Side-chain replacements in a minibinder against FlgN

The binder covers a long, helical surface of the bacterial flagellar protein FlgN, where leucines and other nonpolar side chains are interspersed with serine, glutamine and arginine. The starting design has 90 residues and three helices, with the first two lying along this surface. All structures and effects here are computed: prediction, not experiment, decides each verdict.

Target sequence: MKSVRGEFVRKLGCLRLELQHLEESLRTNNLSGIEDQSRSIQDLLLDLVKQQRKLTRAEQLSLRPRFASLREDALHSLEVARRILDDSLEAMLVLVKSVQETSGYGRDAQGTSIMVDRKA

Starting binder: MDEEIEELLEEIEEYKEEAEELEELAEEALEELAEGPDPSSSRALARALQRFYRHVSGNIIAYKALKDLIAQASRAEGESLRRRFRRRRR

Predicted structure:
């Protein structure tokens, strides 16, 4: 264990790498990847929490740019996940509307299923 | 069919609302961590992110289940529409 700061920086790099893997898993709907990588991220964060107590105040200040980079990566992962949720909700609402129209519940709008698809 | 779809849509909406709350907690904890954190702030960050990603996983599971249900319904509807319109010959 060479230095507390050096080991902390190395673990931040591991955490950033896992966030990149998580982004790929999110974009490809890889559920096992999402589960595995989010668990690894949790373990790394808890480890970093313990090690953070060993840093001097000067070391903590010197690491601010790396924490800003971590925040940026974490926020990006949140944004990717939000977009996936929004897109899936929108797609489901379109499909539900289409199913309702063809099942006889969708009112009297004949030919509507084709026109709904051409609304764009 | 309609009841299953409505229940899944409500689950998706609940997951989205909870994810937004967890995101806010994570942002607050990330800001505190960057300013010179103490053990309490660091533990708050770990918990918020831990729960957030678990919530995303659960939401993706629900999304996949709903996507499968939509695919079944879409296949059945596509066969009906194809008979009426002969595959959009214009």
């Amino acid at each position: 264990m060479k230095s507390v700061r050096g080991e902390f920086v190395r673990k931040l790099g591991c955490l950033r790498l896992e966030l990149q893997h998580l982004e790929e898993s999110l974009r490809t709907n890889n559920l096992s990847g999402i589960e595995d990588q989010s668990r690894s991220i949790q373990d790394l964060l808890l480890d970093l929490v313990k090690q953070q107590r060993k840093l001097t105040r000067a070391e903590q200040l010197s690491l601010r740019p790396r924490f800003a980079s971590l925040r940026e990566d974490a926020l990006h992962s949140l944004e990717v996940a939000r977009r996936i949720l929004d897109d899936s909700l929108e797609a489901m609402l379109v499909l539900v509307k289409s199913v309702q129209e063809t099942s006889g519940y969708g009112r009297d709008a004949q030919g509507t299923s084709i026109m709904v698809d051409r609304k764009a | 069919m309609d009841e299953e779809i409505e229940e899944l849509l409500e689950e998706i909406e609940e997951y989205k609302e909870e994810a937004e709350e967890l995101e806010e907690l994570a942002e607050e904890a990330l800001e505190e961590l960057a300013e010179g954190p103490d053990p309490s702030s660091s533990r708050a960050l770990a918990r918020a992110l831990q729960r957030f990603y678990r919530h995303v996983s659960g939401n993706i599971i629900a999304y996949k289940a709903l996507k499968d249900l939509i695919a079944q319904a879409s296949r059945a509807e596509g066969e009906s529409l194809r008979r009426r319109f002969r595959r959009r010959r214009r």

Each mutant is made from the incumbent, the best design so far, and compared with it. Residues belong to the binder unless marked as the target's.

(1) K64E, in helix 2, is predicted to be harmless but no improvement, so the starting design stays. The lysine only grazes target N29 and L31, and the glutamate finds no lasting partner. P39 loses its contact with target R53. Charge reversal is probably tolerated because position 64 contributes little.

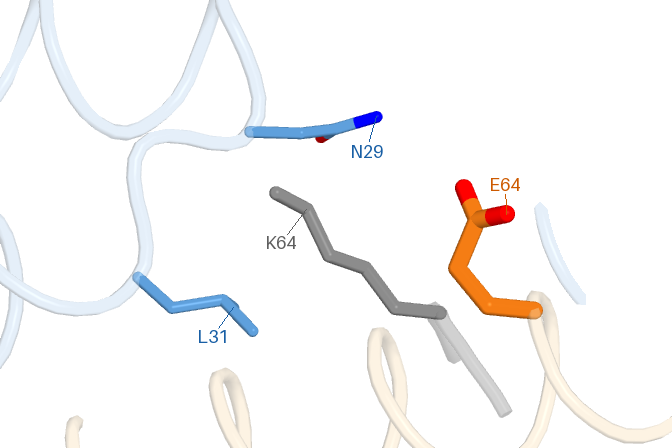
K64E beside target N29 and L31, with the old side chain gray, the new one orange and target residues blue. Here and below, any dashes link polar atoms that lie close in one sampled model; some don't hold up in repeat predictions, and the text doesn't count them.

(2) The double mutant A34Q/L66S is a poorer predicted binder. In the incumbent, A34 in helix 1 brushes target R64, and L66 in helix 2 rests on target M92. The mutant cannot be placed reliably on the target. A small, polar serine plausibly forfeits the hydrophobic contact with methionine, although A34Q may share the blame.

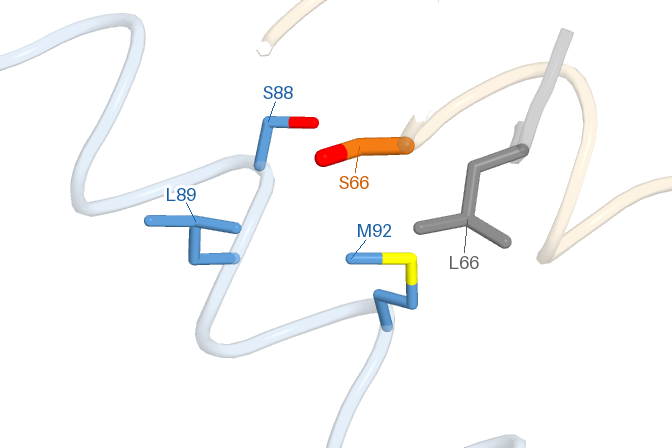
L66S with target S88, L89 and M92.

(3) E27M with L81Y leaves predicted binding about the same and is not kept. Methionine in helix 1 lies against target L75, as the glutamate did. In helix 3, tyrosine gives up the leucine's marginal contact with target S113. Contacts appear elsewhere, including a hydrogen bond from N59 to target S88, without a net benefit.

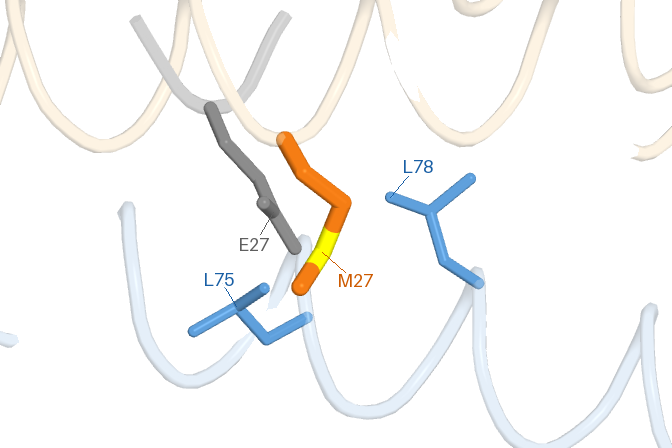
E27M with target L75 and L78.

(4) Together, L33K and F85L are predicted to destabilize the complex. L33 in helix 1 meets target F67 and F85 in helix 3 meets target I114, whereas the mutant has no dependable pose. Placing a charge against an aromatic ring in exchange for leucine may be costly, but shrinking F85 could also matter.

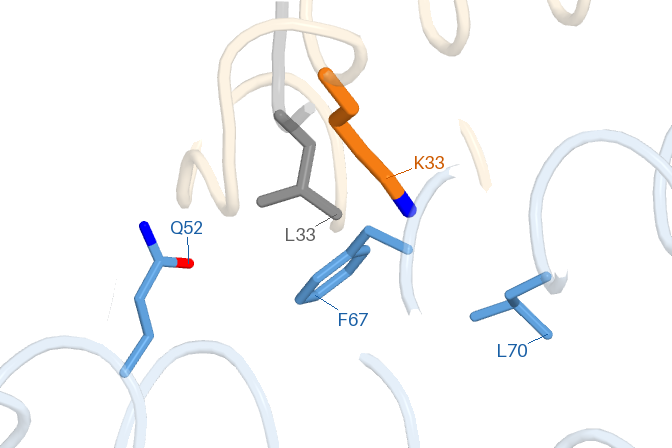
L33K with target Q52, F67 and L70.

(5) E35P is predicted to be harmful. At the end of helix 1, the backbone of E35 hydrogen-bonds to target R64; with proline, the binding mode becomes uncertain. Proline lacks an amide hydrogen and restricts the backbone, so it may distort this bond or the turn that follows.

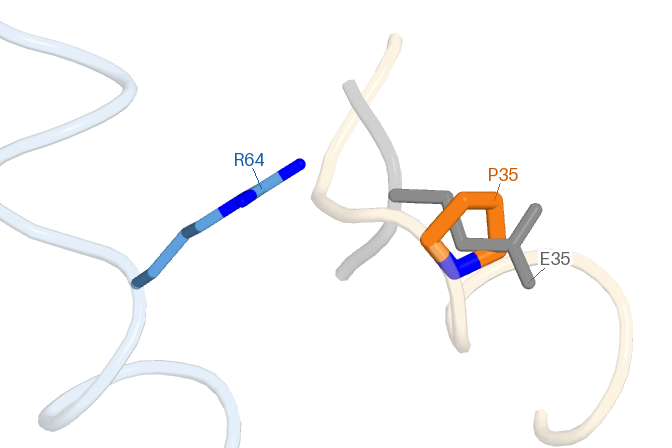
E35P beside target R64.

(6) P37Y makes a poorer predicted binder. The proline sits in the loop between helices 1 and 2, against target Q52, and no convincing complex emerges with tyrosine. The loop may depend on the compact, rigid proline ring to hold its shape.

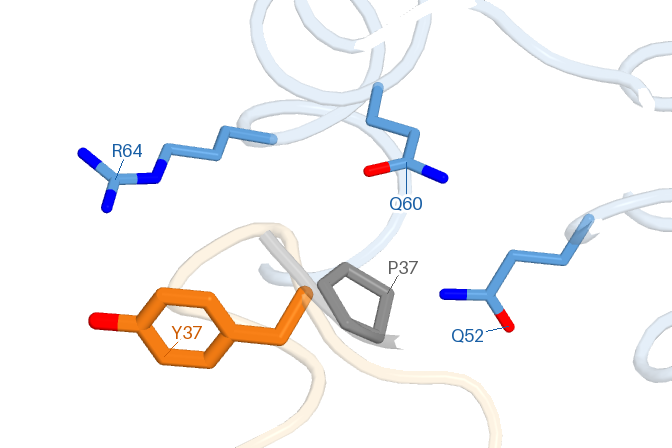
P37Y with target Q52, Q60 and R64.

(7) The pair Y53F and L81I is predicted to destabilize the complex. Y53 in helix 2 lies on target L22 and S38 and hydrogen-bonds to target S77, while L81 is peripheral. The mutant's placement is unresolved. Because phenylalanine lacks the hydroxyl and position 81 accepts tyrosine in mutant 3, the missing bond is the likelier cause, though it is not tested alone.

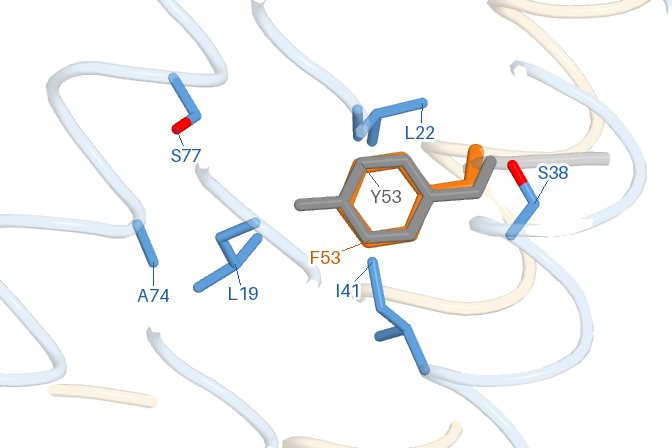
Y53F among target L19, L22, S38, I41, A74 and S77.

(8) E31H, in helix 1, is predicted to be harmful. The glutamate makes only glancing contact with target R71, yet the histidine mutant has no reliable pose. Losing a negative charge near arginine might matter, but the contacts do not explain the result.

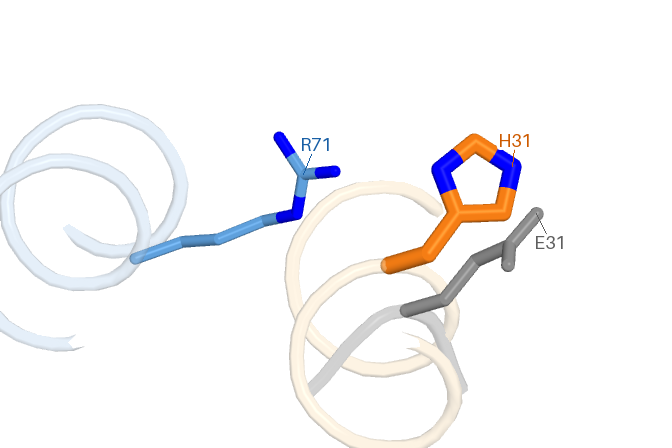
E31H beside target R71.

(9) Combining L49A and K67Y, both in helix 2, gives a poorer predicted binder. L49 scarcely reaches target L45, K67 has no regular partner, and the mutant cannot be positioned with confidence. Alanine might leave a gap in the binder's own packing; the sparse contacts settle nothing.

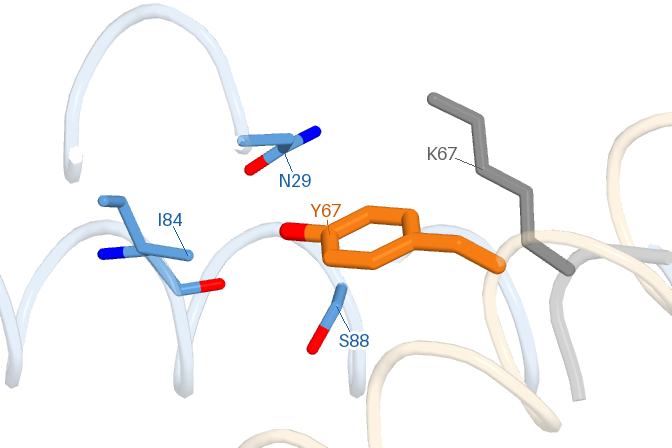
K67Y, with the mutant laid onto the earlier design's pose, near target N29, I84 and S88.

(10) S42I with Q50Y, both in helix 2, is a far better predicted binder and becomes the incumbent. S42 touches target V49 and hydrogen-bonds to target Q52; isoleucine gives up that bond but covers target L45 as well as V49, suiting this nonpolar patch. Q50 contacts only target Q42, whereas tyrosine spreads across target S38, R39 and Q42 and hydrogen-bonds to target E35. Elsewhere, L33 gains target L70, A46 gains target Q42 and N59 bonds to target S88, while E27 leaves target L75. Both replacements plausibly bury more surface, but their shares cannot be separated.

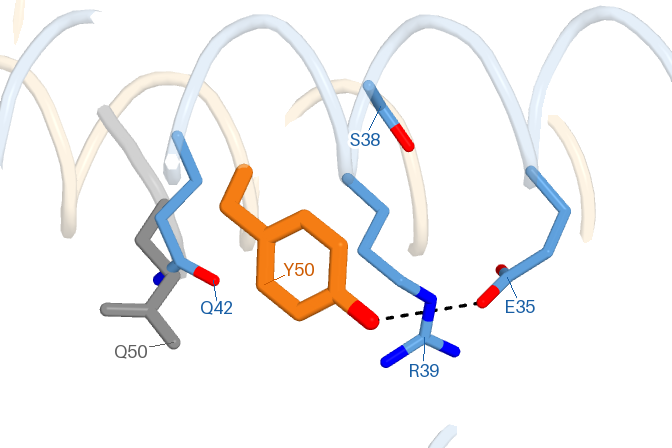
Q50Y with target E35, S38, R39 and Q42.

(11) I12V with Y50N is predicted to destabilize the complex. In helix 1, valine keeps the isoleucine's contacts with target L89 and M92. Asparagine retains only target Q42, losing the tyrosine's wider coverage and its bond to target E35. The binder also shifts, rearranging the contacts of helix 1. This fits a need for a large ring at position 50, though the smaller valine may contribute.

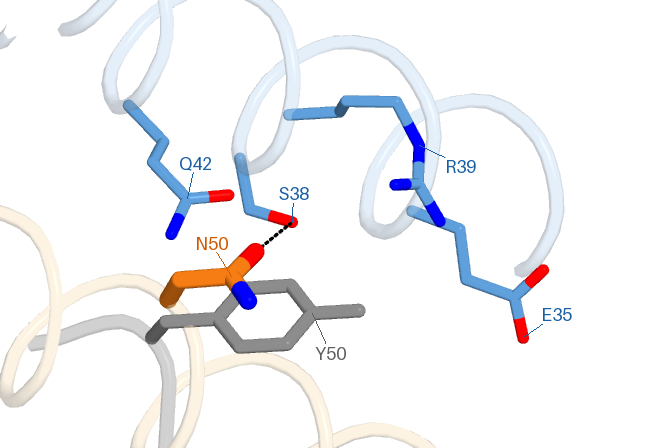
Y50N with target E35, S38, R39 and Q42.

(12) E23H, in helix 1, is predicted to be helpful and is carried forward. The glutamate both lies against target R82 and forms a salt bridge with it; histidine keeps only the packing. Meanwhile F52 gains target L85, L66 gains target L95, and I12 loses target L89. A flat ring against arginine, or improved seating of helix 2, may outweigh an exposed ion pair.

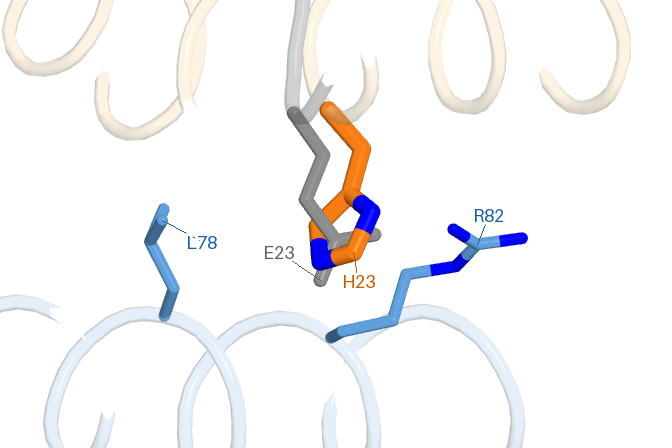
E23H with target L78 and R82.

(13) L45E is predicted to destabilize the complex severely. The binder's L45, in helix 2, rests on the target's own L45, and glutamate holds no contact there. Nearby, I42 loses target F67 and R43 loses target V49, although P39 and L30 find new partners. The likely cause is a carboxylate at a hydrophobic site, where it cannot easily shed its water.

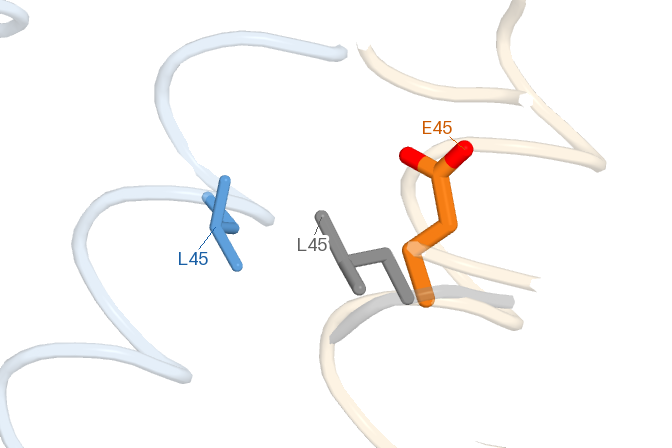
L45E opposite target L45.

(14) R88T makes no appreciable predicted difference and is not adopted. Neither side chain, near the end of helix 3, engages the target consistently, which probably explains the tolerance. A hydrogen bond appears between Y50 and target R39 without changing the verdict.

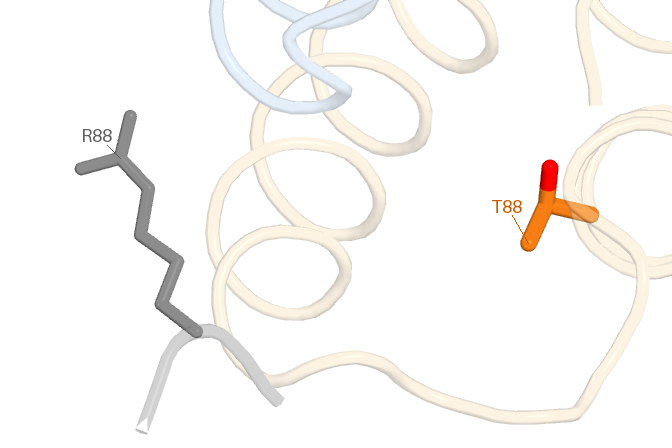
R88T, with the old binder laid onto the new pose and no target residue close enough to draw.

(15) The L8E/P37L mutant is a much poorer predicted binder. L8 in helix 1 sits on target V96, which glutamate hardly reaches. At position 37, leucine preserves the backbone hydrogen bond to target Q52 and the contact with target F67, but loses target R64 and adds target F8 and Q52 as packing partners. I42 loses target F67. A charge beside valine and a loosened loop are both credible causes, the latter consistent with mutant 6.

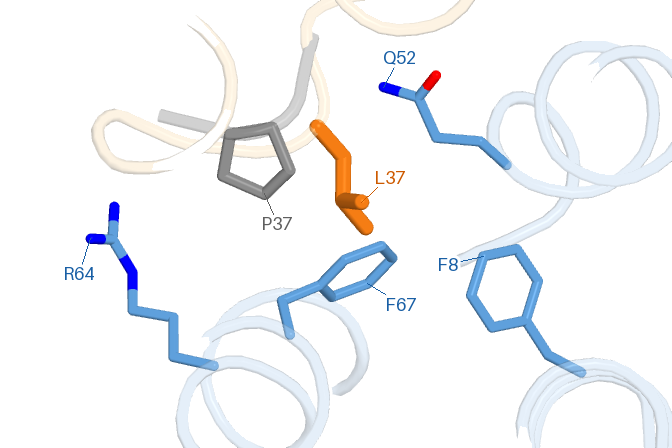
P37L with target F8, Q52, R64 and F67.

(16) L45R with E77F is predicted to be very harmful. L45 again gives up its leucine partner on the target, while E77, in the loop before helix 3, has no stable contact to lose. No trustworthy pose results. Taken with mutant 13, this suggests that position 45 rejects either charge, although an effect of E77F cannot be excluded.

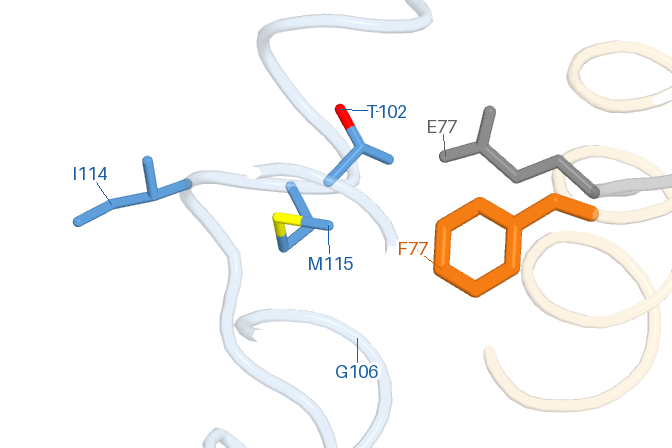
E77F with target T102, G106, I114 and M115.

(17) R47K and L69W, both in helix 2, are together predicted to be neutral, and the incumbent stands. R47 just brushes target Q42, and K47, L69 and W69 have no persistent target contact. Added bulk seems to bring little where it does not engage the target.

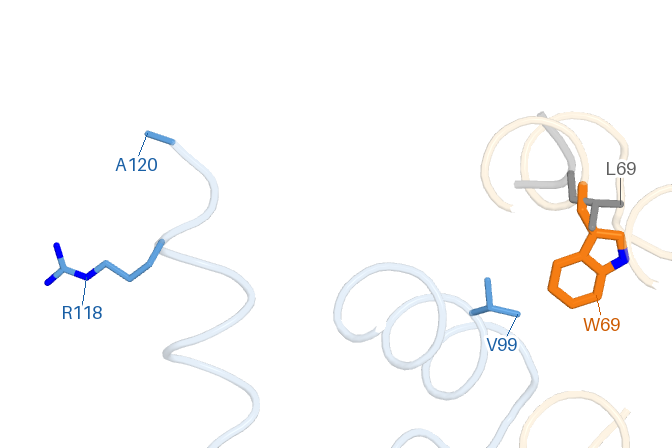
L69W with target V99, R118 and A120.

(18) D38G with Y63H is predicted to stabilize the complex, and both are retained. In the first loop, glycine remains as marginal to target Q52 as aspartate. In helix 2, Y63 lies on target A91, M92 and L95; the smaller histidine keeps M92 and both contacts and hydrogen-bonds to target S88. K67 loses target L95. The new polar pairing may be responsible, but glycine could also relax the loop.

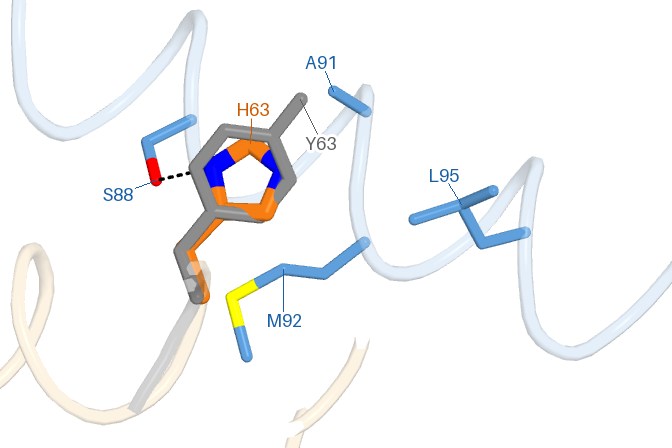
Y63H with target S88, A91, M92 and L95.

(19) I12L with K16M, both in helix 1, yields a poorer predicted binder. Leucine meets target M92 and L93 as isoleucine does, and methionine meets target L89 as lysine does. Elsewhere, I5 loses target V99 and N59 loses target L89. The unchanged local partners offer no clear explanation, though altered side-chain shape may unsettle the helices.

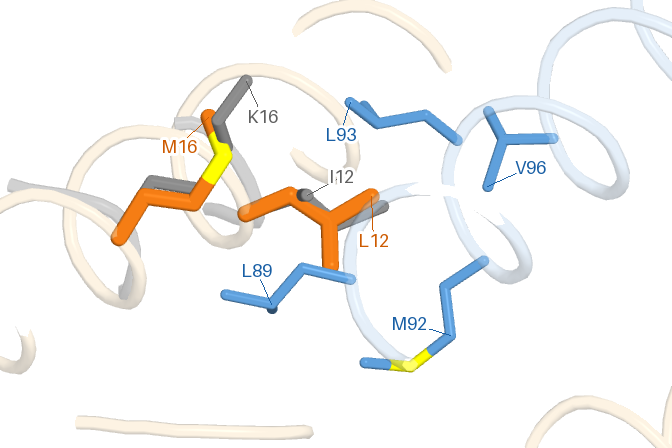
I12L and K16M with target L89, M92, L93 and V96.

The best design is mutant 18, which carries E23H, D38G, S42I, Q50Y and Y63H. It is a far better predicted binder than the starting design, and its interface is modelled with confidence.

Final binder: MDEEIEELLEEIEEYKEEAEELHELAEEALEELAEGPGPSSIRALARALYRFYRHVSGNIIAHKALKDLIAQASRAEGESLRRRFRRRRR

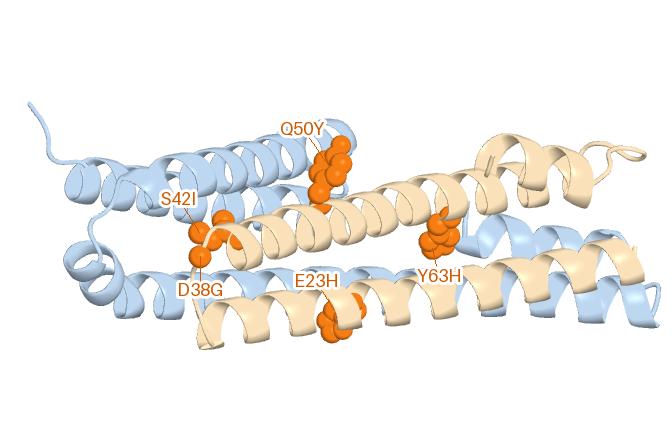
The final complex, with the target pale blue, the binder pale orange and side chains that differ from the start as orange spheres.

Against FlgN, the predictions favor nonpolar side chains along two helices. I42, L45 and A46 cover the patch formed by target L45, L46 and V49, and L33 meets target F67 and L70. F52 lies over target L78, A81, R82 and L85. At the far end, I5, L8, L9, I12, L66 and I70 cover the stretch from target M92 to Q100. Among these positions, only 45 is tested by a single replacement.

Where the target is polar, the predictions favor rings that can both pack and hydrogen-bond: Y50 across target S38, R39 and Q42, Y53 at target S77, H63 at target S88, and H23 at target R82, to which it bonds in the final model. They disfavor charge at position 45 and probably at 8 and 33, smaller side chains at 50 and 66, proline at 35, histidine at 31, and loss of P37. Replacements at the peripheral positions 47, 64, 69 and 88 bring no predicted gain, but sparse contact alone does not guarantee that a position is safe to change.